Minibinder design against Moraxella SixA

An aspartate on a helix, with further acidic residues beside it, is the landmark of this site on the phosphohistidine phosphatase SixA from Moraxella. Nearby lies a largely uncharged loop. The binder is an 88-residue miniprotein that faces both with its β-strands.

Target sequence: MKVIFVRHGKAAPYCEDDAGRDLTNFGRLQAQQTAEYLTEHYQLDLIIASPYNRADQTAKILLSQALALGQNPSFLSLSSITPDDDPVIAIDDLEYAVRTKLGEDLTGKCVAVVCHMPIVASIVAKLENLSPASFELAEARVLQMSVLAQGLATTQDTFIPDQPQ

Starting binder: DDERAGYRPRSVRIVLLDEATKAEVSRFRSDDADVARAALDAMLANPPLFGSRRRVDGNLIVDQIYRRVIDGKRYLVYAVVTLAPLDQ

Backbone model:
Amino acid sequence: MKVIFVRHGKAAPYCEDDAGRDLTNFGRLQAQQTAEYLTEHYQLDLIIASPYNRADQTAKILLSQALALGQNPSFLSLSSITPDDDPVIAIDDLEYAVRTKLGEDLTGKCVAVVCHMPIVASIVAKLENLSPASFELAEARVLQMSVLAQGLATTQDTFIPDQPQ
Amino acid sequence: DDERAGYRPRSVRIVLLDEATKAEVSRFRSDDADVARAALDAMLANPPLFGSRRRVDGNLIVDQIYRRVIDGKRYLVYAVVTLAPLDQ
């Protein structure tokens, strides 16, 4: 299977309602660029997103692009992939969600996971058993794995959209 | 450890992978409590590379990745044991 990790696009400046921070117009353009790349190169079966507005909005742009190209991924919100969540728990919850939605035979399946720094880098590092590498805004990192578990993945592709100056 | 004392093994999932390529070689699952007990014993007898424990719907889920050598070849074992409370 492939699992594509995506950091949300540029969001509004910090406020006390962190989960309610929306994407900026530039963040939406970044998400659209990433969505166009991913849907051109991969057939999506499932999109999983953090419930935070900026991640959910990035994932909805990806979903809209997938639908426009005739793909039909399922969509799932997962509350254990927010910025400060434990990456080990996140990996376990992602494994359960993927297996529940797509079944035991995951051959040829492709899943997109939209969440945040720092957790997205921590999850990928644990899946590869490597040191964490930061994600740029709306960066996508495509992992190949037989099992969604620590130490079993390899990065096969990366896409970085236009970044703020 | 003592956390498992209130639980019994109920089921197991195992995936065997080639250590070098991480490619799946085979998979196995069982709802037989004796098979799940044997898998838990094997899991606890091997040094973990990675592992976790969590509670789901009153059950304890224990997973681990560990190394095995079988007929001179090196493998990774991904094992997930579900333990149910003793009174259920």
């Amino acid at each position: 299977m492939k699992v594509i990790f995506v950091r949300h696009g540029k969001a509004a400046p910090y406020c006390e309602d962190d989960a309610g921070r929306d994407l900026t117009n530039f963040g939406r353009l970044q998400a659209q660029q990433t969505a166009e790349y991913l849907t051109e190169h991969y057939q999506l079966d499932l999109i999983i997103a953090s419930p935070y507005n900026r991640a959910d909005q990035t994932a909805k742009i990806l979903l809209s692009q997938a639908l426009a190209l005739g793909q039909n991924p399922s969509f799932l919100s997962l509350s254990s992939i927010t910025p400060d969540d434990d990456p080990v728990i996140a990996i376990d919850d992602l494994e359960y969600a993927v297996r529940t939605k797509l079944g035991e035979d995951l051959t040829g399946k492709c899943v997109a996971v939209v969440c945040h720094m720092p957790i997205v880098a921590s999850i990928v590092a644990k899946l590869e058993n490597l040191s964490p590498a930061s994600f740029e805004l709306a960066e996508a990192r495509v992992l190949q794995m037989s099992v969604l578990a620590q130490g079993l993945a390899t990065t096969q592709d990366t896409f970085i959209p236009d970044q703020p100056q | 450890d003592d956390e498992r004392a209130g639980y019994r093994p109920r089921s197991v999932r195992i995936v065997l992978l080639d250590e070098a390529t991480k490619a799946e070689v085979s998979r196995f699952r069982s709802d037989d409590a004796d098979v799940a007990r044997a898998a838990l014993d094997a899991m606890l007898a091997n040094p973990p590379l990675f592992g976790s424990r969590r509670r789901v719907d009153g059950n304890l889920i224990v997973d681990q990745i560990y190394r095995r050598v079988i007929d001179g070849k090196r493998y990774l074992v991904y094992a997930v044991v579900t333990l149910a409370p003793l009174d259920q």

All structures and binding effects described here come from computation, with none measured in the laboratory.

The aspartate is the target's Asp92, which shares the helical part of the site with Asp93, Glu95 and Arg99. The uncharged loop runs from the target's Ser146 to Leu152. Mutations always refer to the binder, and each mutant is built on the best design so far and compared with it.

Mutant 1. Predicted affinity after L17A+S52D+R54H+D63K stands far below that of the starting design. Originally, the binder's Ser52 on strand 3 hydrogen-bonds to the target's Asp92, and its Arg54 forms a salt bridge with Asp93. An aspartate at 52 would face a like charge, and a shorter, mostly neutral histidine at 54 is a poor substitute in a salt bridge. These costs may outweigh any benefit of lysine at 63 near Asp92, while L17A trims only a marginal contact. The mutant has no reliable pose to check this against.

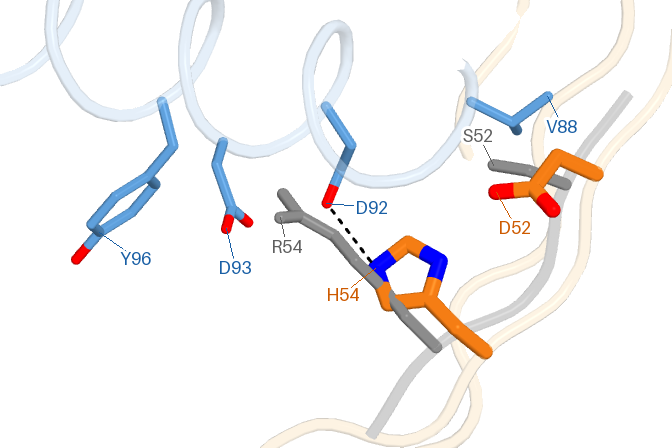
R54H and S52D with target Val88, Asp92, Asp93 and Tyr96; close-ups show old side chains in gray, new ones in orange and target residues in blue. In every panel, a dashed line is a polar contact in that particular model; a bond that most other predictions lack is treated as absent in the text.

Mutant 2. In the K22L+R27K variant, the binder's modelled hold on the target is much weaker. The binder's Lys22 sits in a loop and rests against the target's Leu152, while its Arg27 on strand 2 only grazes Glu104. Leucine looks compatible with the first contact, and lysine keeps the charge at the second. The old contacts therefore do not explain the drop, and the new placement is uncertain.

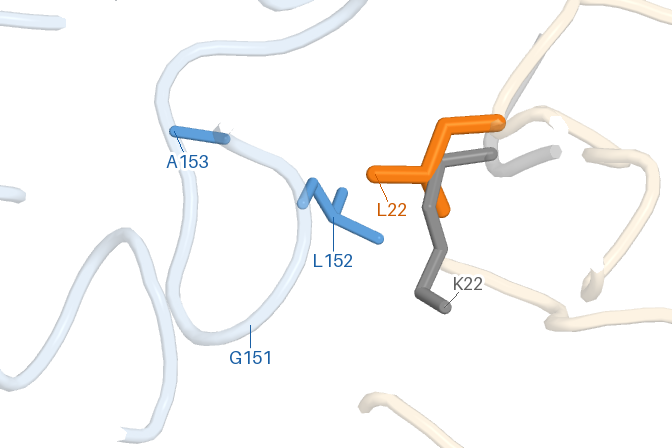
K22L with target Gly151, Leu152 and Ala153.

Mutant 3. Introducing R13E+L17A is predicted to lower binding sharply. The binder's Arg13 on strand 1 pairs with the target's Glu95 and lies against Arg99, despite their shared charge. Glutamate might suit Arg99, but it would turn the Glu95 salt bridge into a repulsion. That is a plausible cause, although no dependable complex emerges and Leu17 also loses the side chain that brushes the target's Ser146 and Val147.

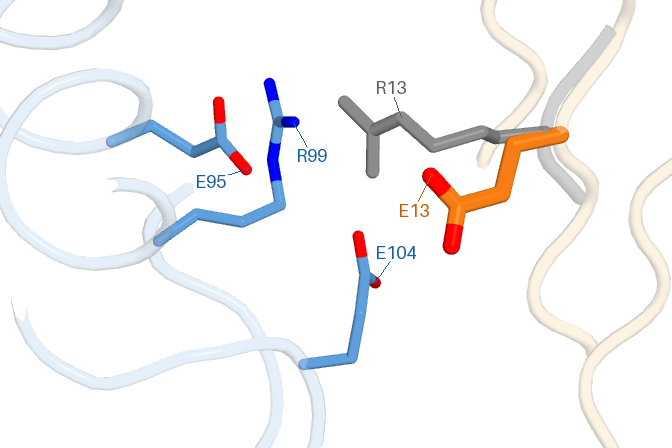
R13E with target Glu95, Arg99 and Glu104.

Mutant 4. In silico, the S52R+D63N variant's affinity is about on par with the best design so far. The binder's Arg52 replaces the serine's hydrogen bond with a salt bridge to the target's Asp92 and also lies against Val88. On strand 4, Asn63 removes a negative charge near Asp92 but hardly reaches it. The binder's Arg54 now pairs with Asp92 too. The better charge matching brings no clear gain, perhaps because burying charged groups costs as much as pairing them returns. The starting design stays.

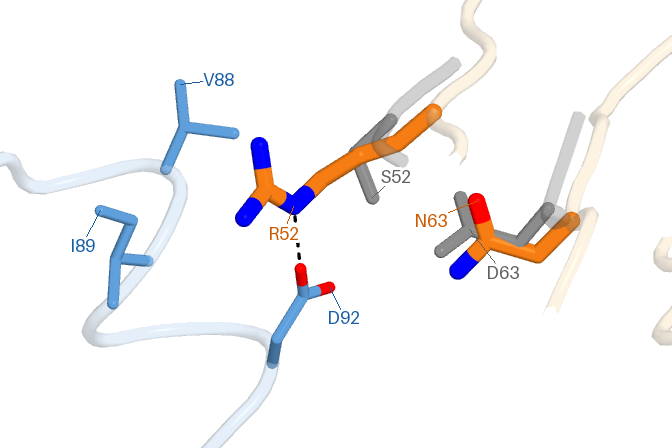
S52R and D63N with target Val88, Ile89 and Asp92.

Mutant 5. K22S+E24K+F50Q+D63E is worth a look, because it severely impairs predicted binding. The binder's Phe50 on strand 3 normally spreads its ring over the target's Asn129, Gln150 and Gly151, a surface that flexible, polar glutamine would probably cover less well. Ser22 offers less to the target's Leu152, Glu63 keeps an acid near Asp92, and Lys24 reverses a charge at the edge by Ser146. Without a trustworthy pose, these effects cannot be separated.

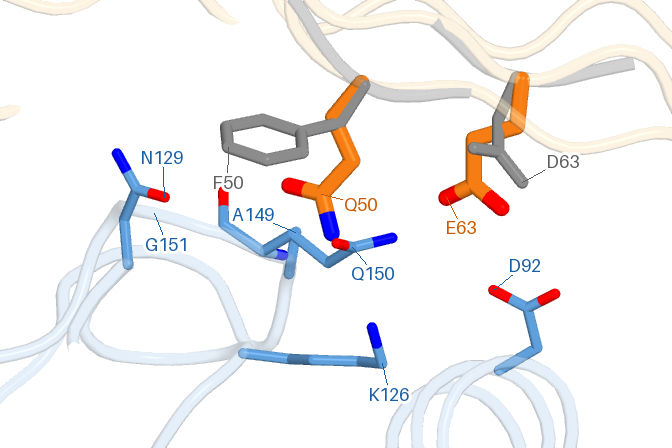
F50Q and D63E with target Asp92, Lys126, Asn129, Ala149, Gln150 and Gly151.

Mutant 6. Once the R13H+V15P+E24Q+S52Y variant is considered, binding is expected to decrease steeply. The binder's Val15 normally presses on the target's Val147, and proline there removes a backbone NH and could distort strand 1. His13 probably gives up the salt bridge to the target's Glu95, and Tyr52 puts a large ring where a small hydroxyl met Asp92. Gln24 is a mild change at the rim. The complex is too uncertain to show which matters most.

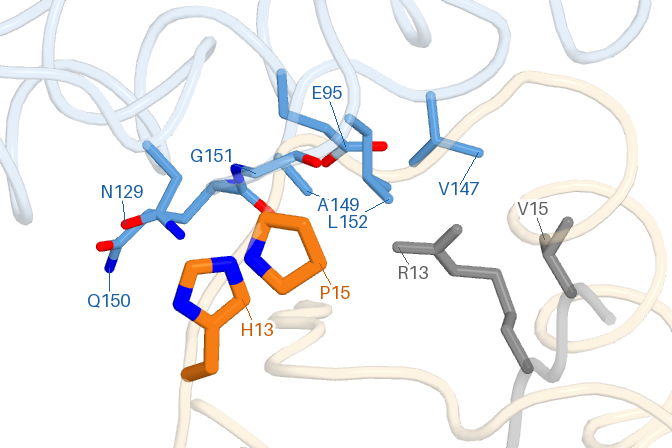
R13H and V15P with target Glu95, Val147, Ala149 and Leu152, among others.

Mutant 7. Computed affinity after A23M+R27A+F50K+S52I falls far short of the best design so far. The binder's positions 23 and 27 have only glancing contacts to lose, so suspicion falls on strand 3. Lysine lacks the flat face that Phe50 lays on the target's Gln150 and Gly151, and isoleucine cannot donate Ser52's hydrogen bond to Asp92. This remains an inference, since the mutant finds no settled position on the target.

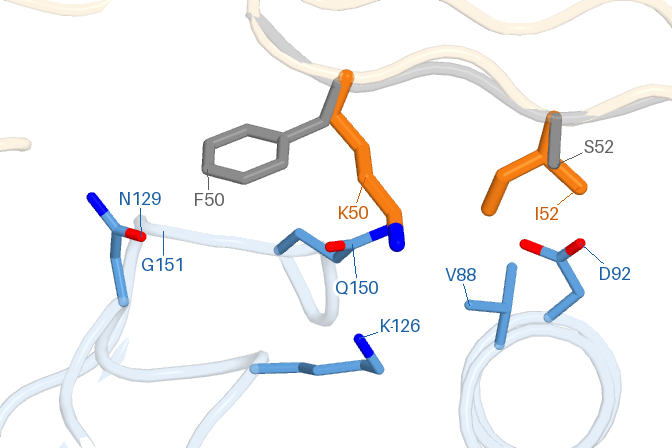
F50K and S52I with target Val88, Asp92, Lys126, Asn129, Gln150 and Gly151.

Mutant 8. In the V15I+A23V+E24G+R27H variant, the predicted hold on the target is weaker. The binder's Ile15 still meets the target's Val147, while its Val23 and His27 remain peripheral. Gly24 gains a backbone hydrogen bond to the target's Ser146, and the binder's Lys22 now also lies against Gly151. These contacts do not account for the decline, though glycine may make the loop more costly to order. The starting design remains the best design so far.

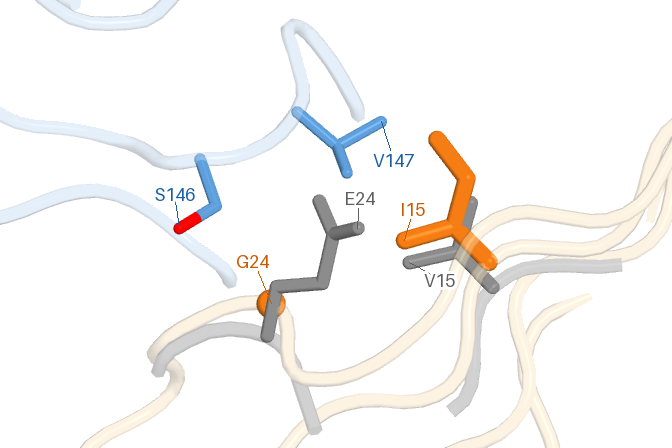
V15I and E24G with target Ser146 and Val147.

Mutant 9. Introducing E24A+D63R is predicted to raise binding greatly. The binder's Asp63 sat close to the like-charged Asp92 of the target. Arg63 instead lies along that residue and forms salt bridges with it and Glu95, although it also approaches the target's positive Arg99. The binder's Ala24 gains a backbone hydrogen bond to Ser146, and its Arg54 shifts its packing from the target's Asp92 to Ile89.

Turning repulsion into attraction is the likelier explanation, since the Ser146 bond also appears in the weaker mutant 8, but neither mutation is tested alone. Both are carried forward in the new best design so far.

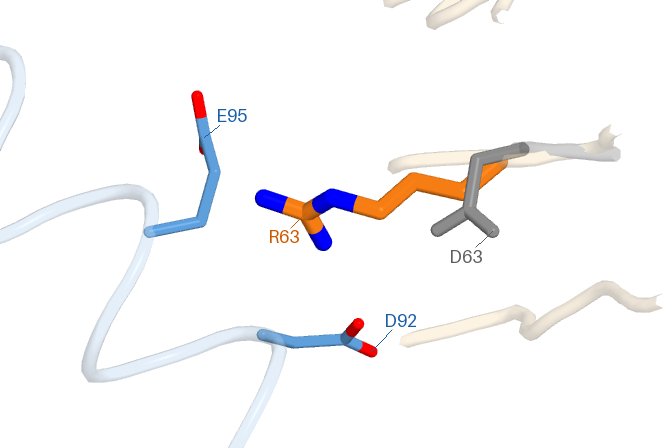
D63R with target Asp92 and Glu95.

Mutant 10. In silico, the R27H+Y78I variant's affinity declines heavily relative to mutant 9. The binder's Tyr78 on strand 5 covers the target's Val147 and Ala149. Isoleucine is hydrophobic but shorter and branched near the backbone, so it may leave this patch uncovered. Arg27 has only light contacts around the target's Glu104, which makes the tyrosine the stronger suspect, though no credible pose confirms it.

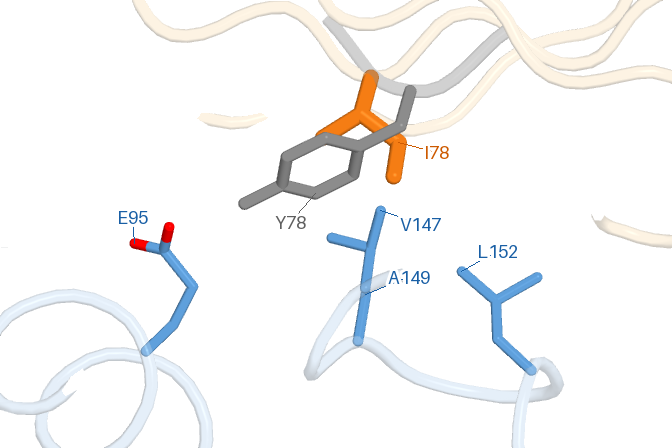
Y78I with target Glu95, Val147, Ala149 and Leu152.

Mutant 11. A24L+F50L+R63S+L83I deserves attention, because it badly impairs modelled binding. Serine at the binder's position 63 is too short and lacks the charge to keep the salt bridges to the target's Asp92 and Glu95. Leu50 gives up the aromatic ring, and Leu24 adds bulk where the backbone bonds to the target's Ser146. Position 83 has no lasting contact to lose. The mutant's placement is unresolved, so the loss may have several sources.

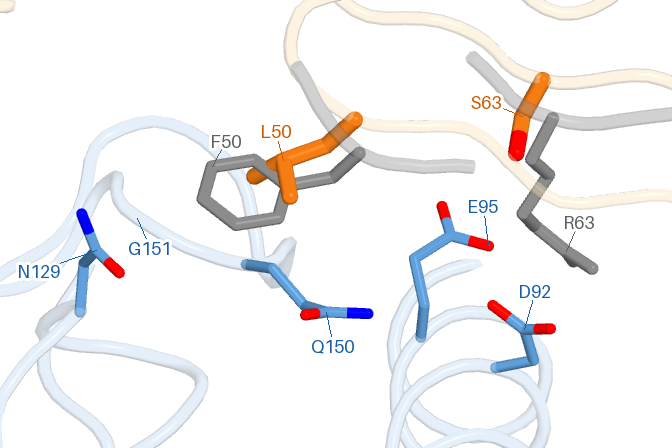
F50L and R63S with target Asp92, Glu95, Asn129, Gln150 and Gly151.

Mutant 12. With K22I+F50L, binding is expected to drop far below that of the best design so far. Here the binder keeps Arg63, and its Lys22 only skims the target's loop before the change. Losing Phe50's broad contact is thus a reasonable explanation. However, no firm pose is obtained, and mutant 2 cautions that a hydrophobic residue at 22 may carry its own cost.

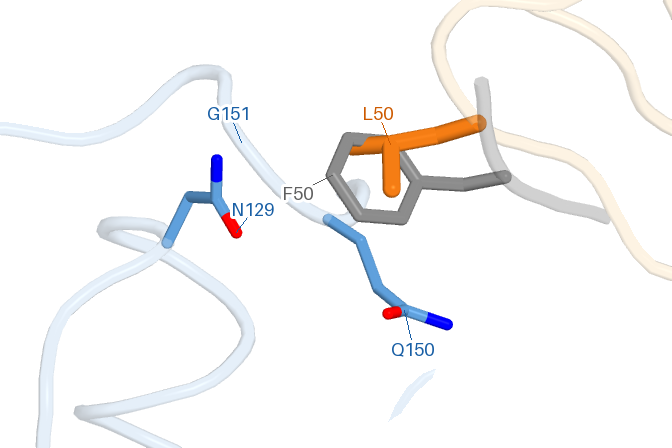
F50L with target Asn129, Gln150 and Gly151.

Mutant 13. Predicted affinity after F50L+L76R stands far below that of mutant 9. The binder's Leu50 keeps contact with the target's Gln150 but loses Asn129 and Gly151, which suggests that hydrophobicity cannot replace the ring's breadth. On strand 5, Arg76 trades a faint contact with the target's Leu152 for a hydrogen bond to the Gly151 backbone. That bond does not rescue the mutant, and the added charge could itself be costly.

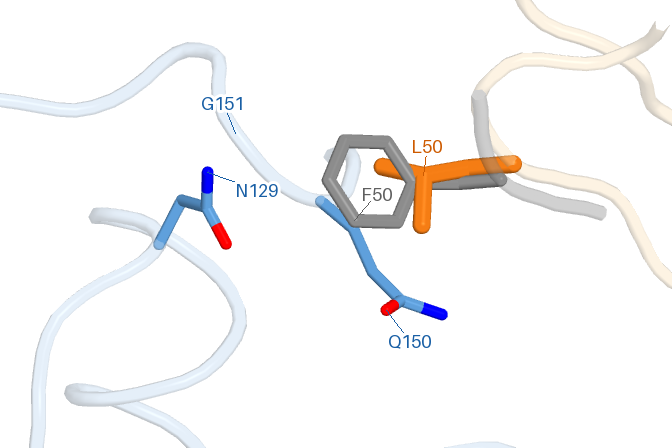
F50L beside target Asn129, Gln150 and Gly151.

Mutant 14. In the V15I+F50N+L76I+Y78R variant, the computed hold on the target is far weaker. Both of the binder's aromatic contacts with the target's loop are replaced. Asn50 is small and polar, and Arg78 would put a charge against the target's nonpolar Val147 and Ala149. These seem more damaging than the conservative changes at 15 and 76, but the complex is too poorly defined to tell.

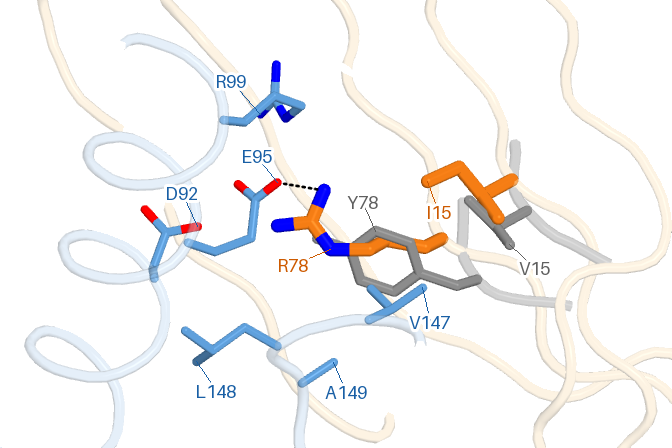
Y78R and V15I with target Asp92, Glu95, Arg99, Val147, Leu148 and Ala149.

Mutant 15. Introducing R4L+D32N+I65V+R67P is predicted to raise binding. On strand 4, the binder's Val65 rests on the target's Leu152, as isoleucine did. The binder's loop positions 4 and 32 and its strand position 67 make no persistent target contact before or after. The contacts at the mutated positions do not explain the gain, which may come from a subtle change in the binder's shape or charge. All four mutations are kept.

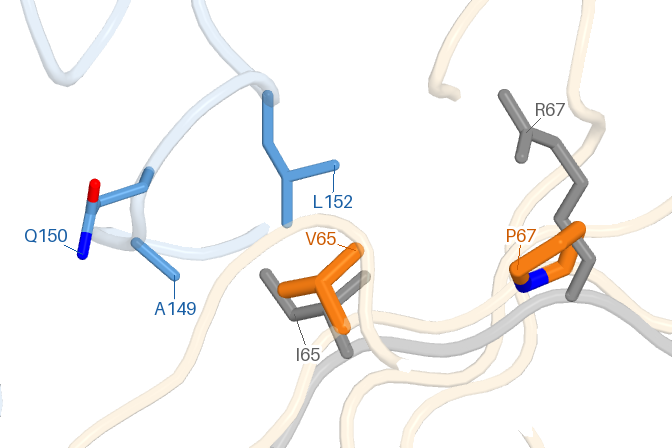
I65V and R67P with target Ala149, Gln150 and Leu152.

The best design overall is mutant 15, which carries R4L+E24A+D32N+D63R+I65V+R67P. Its modelled interface is confident, and its predicted binding is far better than that of the starting design.

Final binder: DDELAGYRPRSVRIVLLDEATKAAVSRFRSDNADVARAALDAMLANPPLFGSRRRVDGNLIVRQVYPRVIDGKRYLVYAVVTLAPLDQ

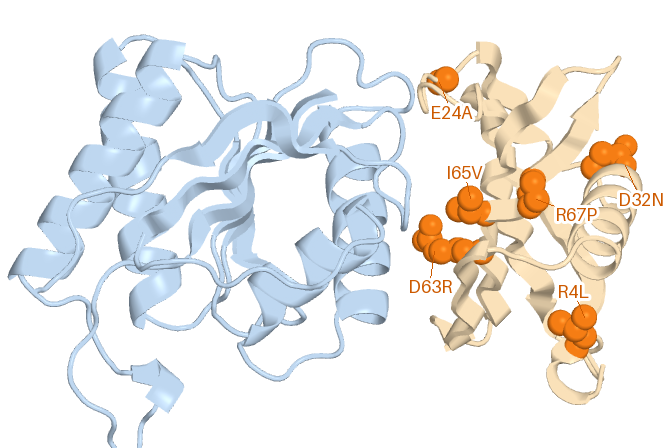
The final complex, with the target in pale blue, the binder in pale orange and side chains that differ from the start as orange spheres.

The predictions favor a binder that meets the target's acidic helix with positive charges and hydrogen-bond donors. The binder's Arg63 spans Asp92 and Glu95, its Arg13 pairs with Glu95 and its Arg54 with Asp93, while its Arg29 reaches Glu104 in a nearby target loop. Binder position 52 favors a donor for Asp92, with serine retained and arginine tolerated alongside Asn63.

Against the target's uncharged loop, the predictions favor aromatic rings and nonpolar packing. The binder's Phe50 covers Asn129, Gln150 and Gly151, and its Tyr78 covers Val147 and Ala149. Its Val15 meets Val147, while its Leu17, Val65 and Lys22 gather around Leu152. The backbone of the binder's Ala24 bonds to the target's Ser146.

The predictions disfavor acidic side chains facing the acidic helix, loss of the ring at binder position 50 or 78, and hydrophobic replacements for the binder's Lys22. Every mutant combines several mutations, so these preferences are inferred from patterns, with the ring at 50 supported most often.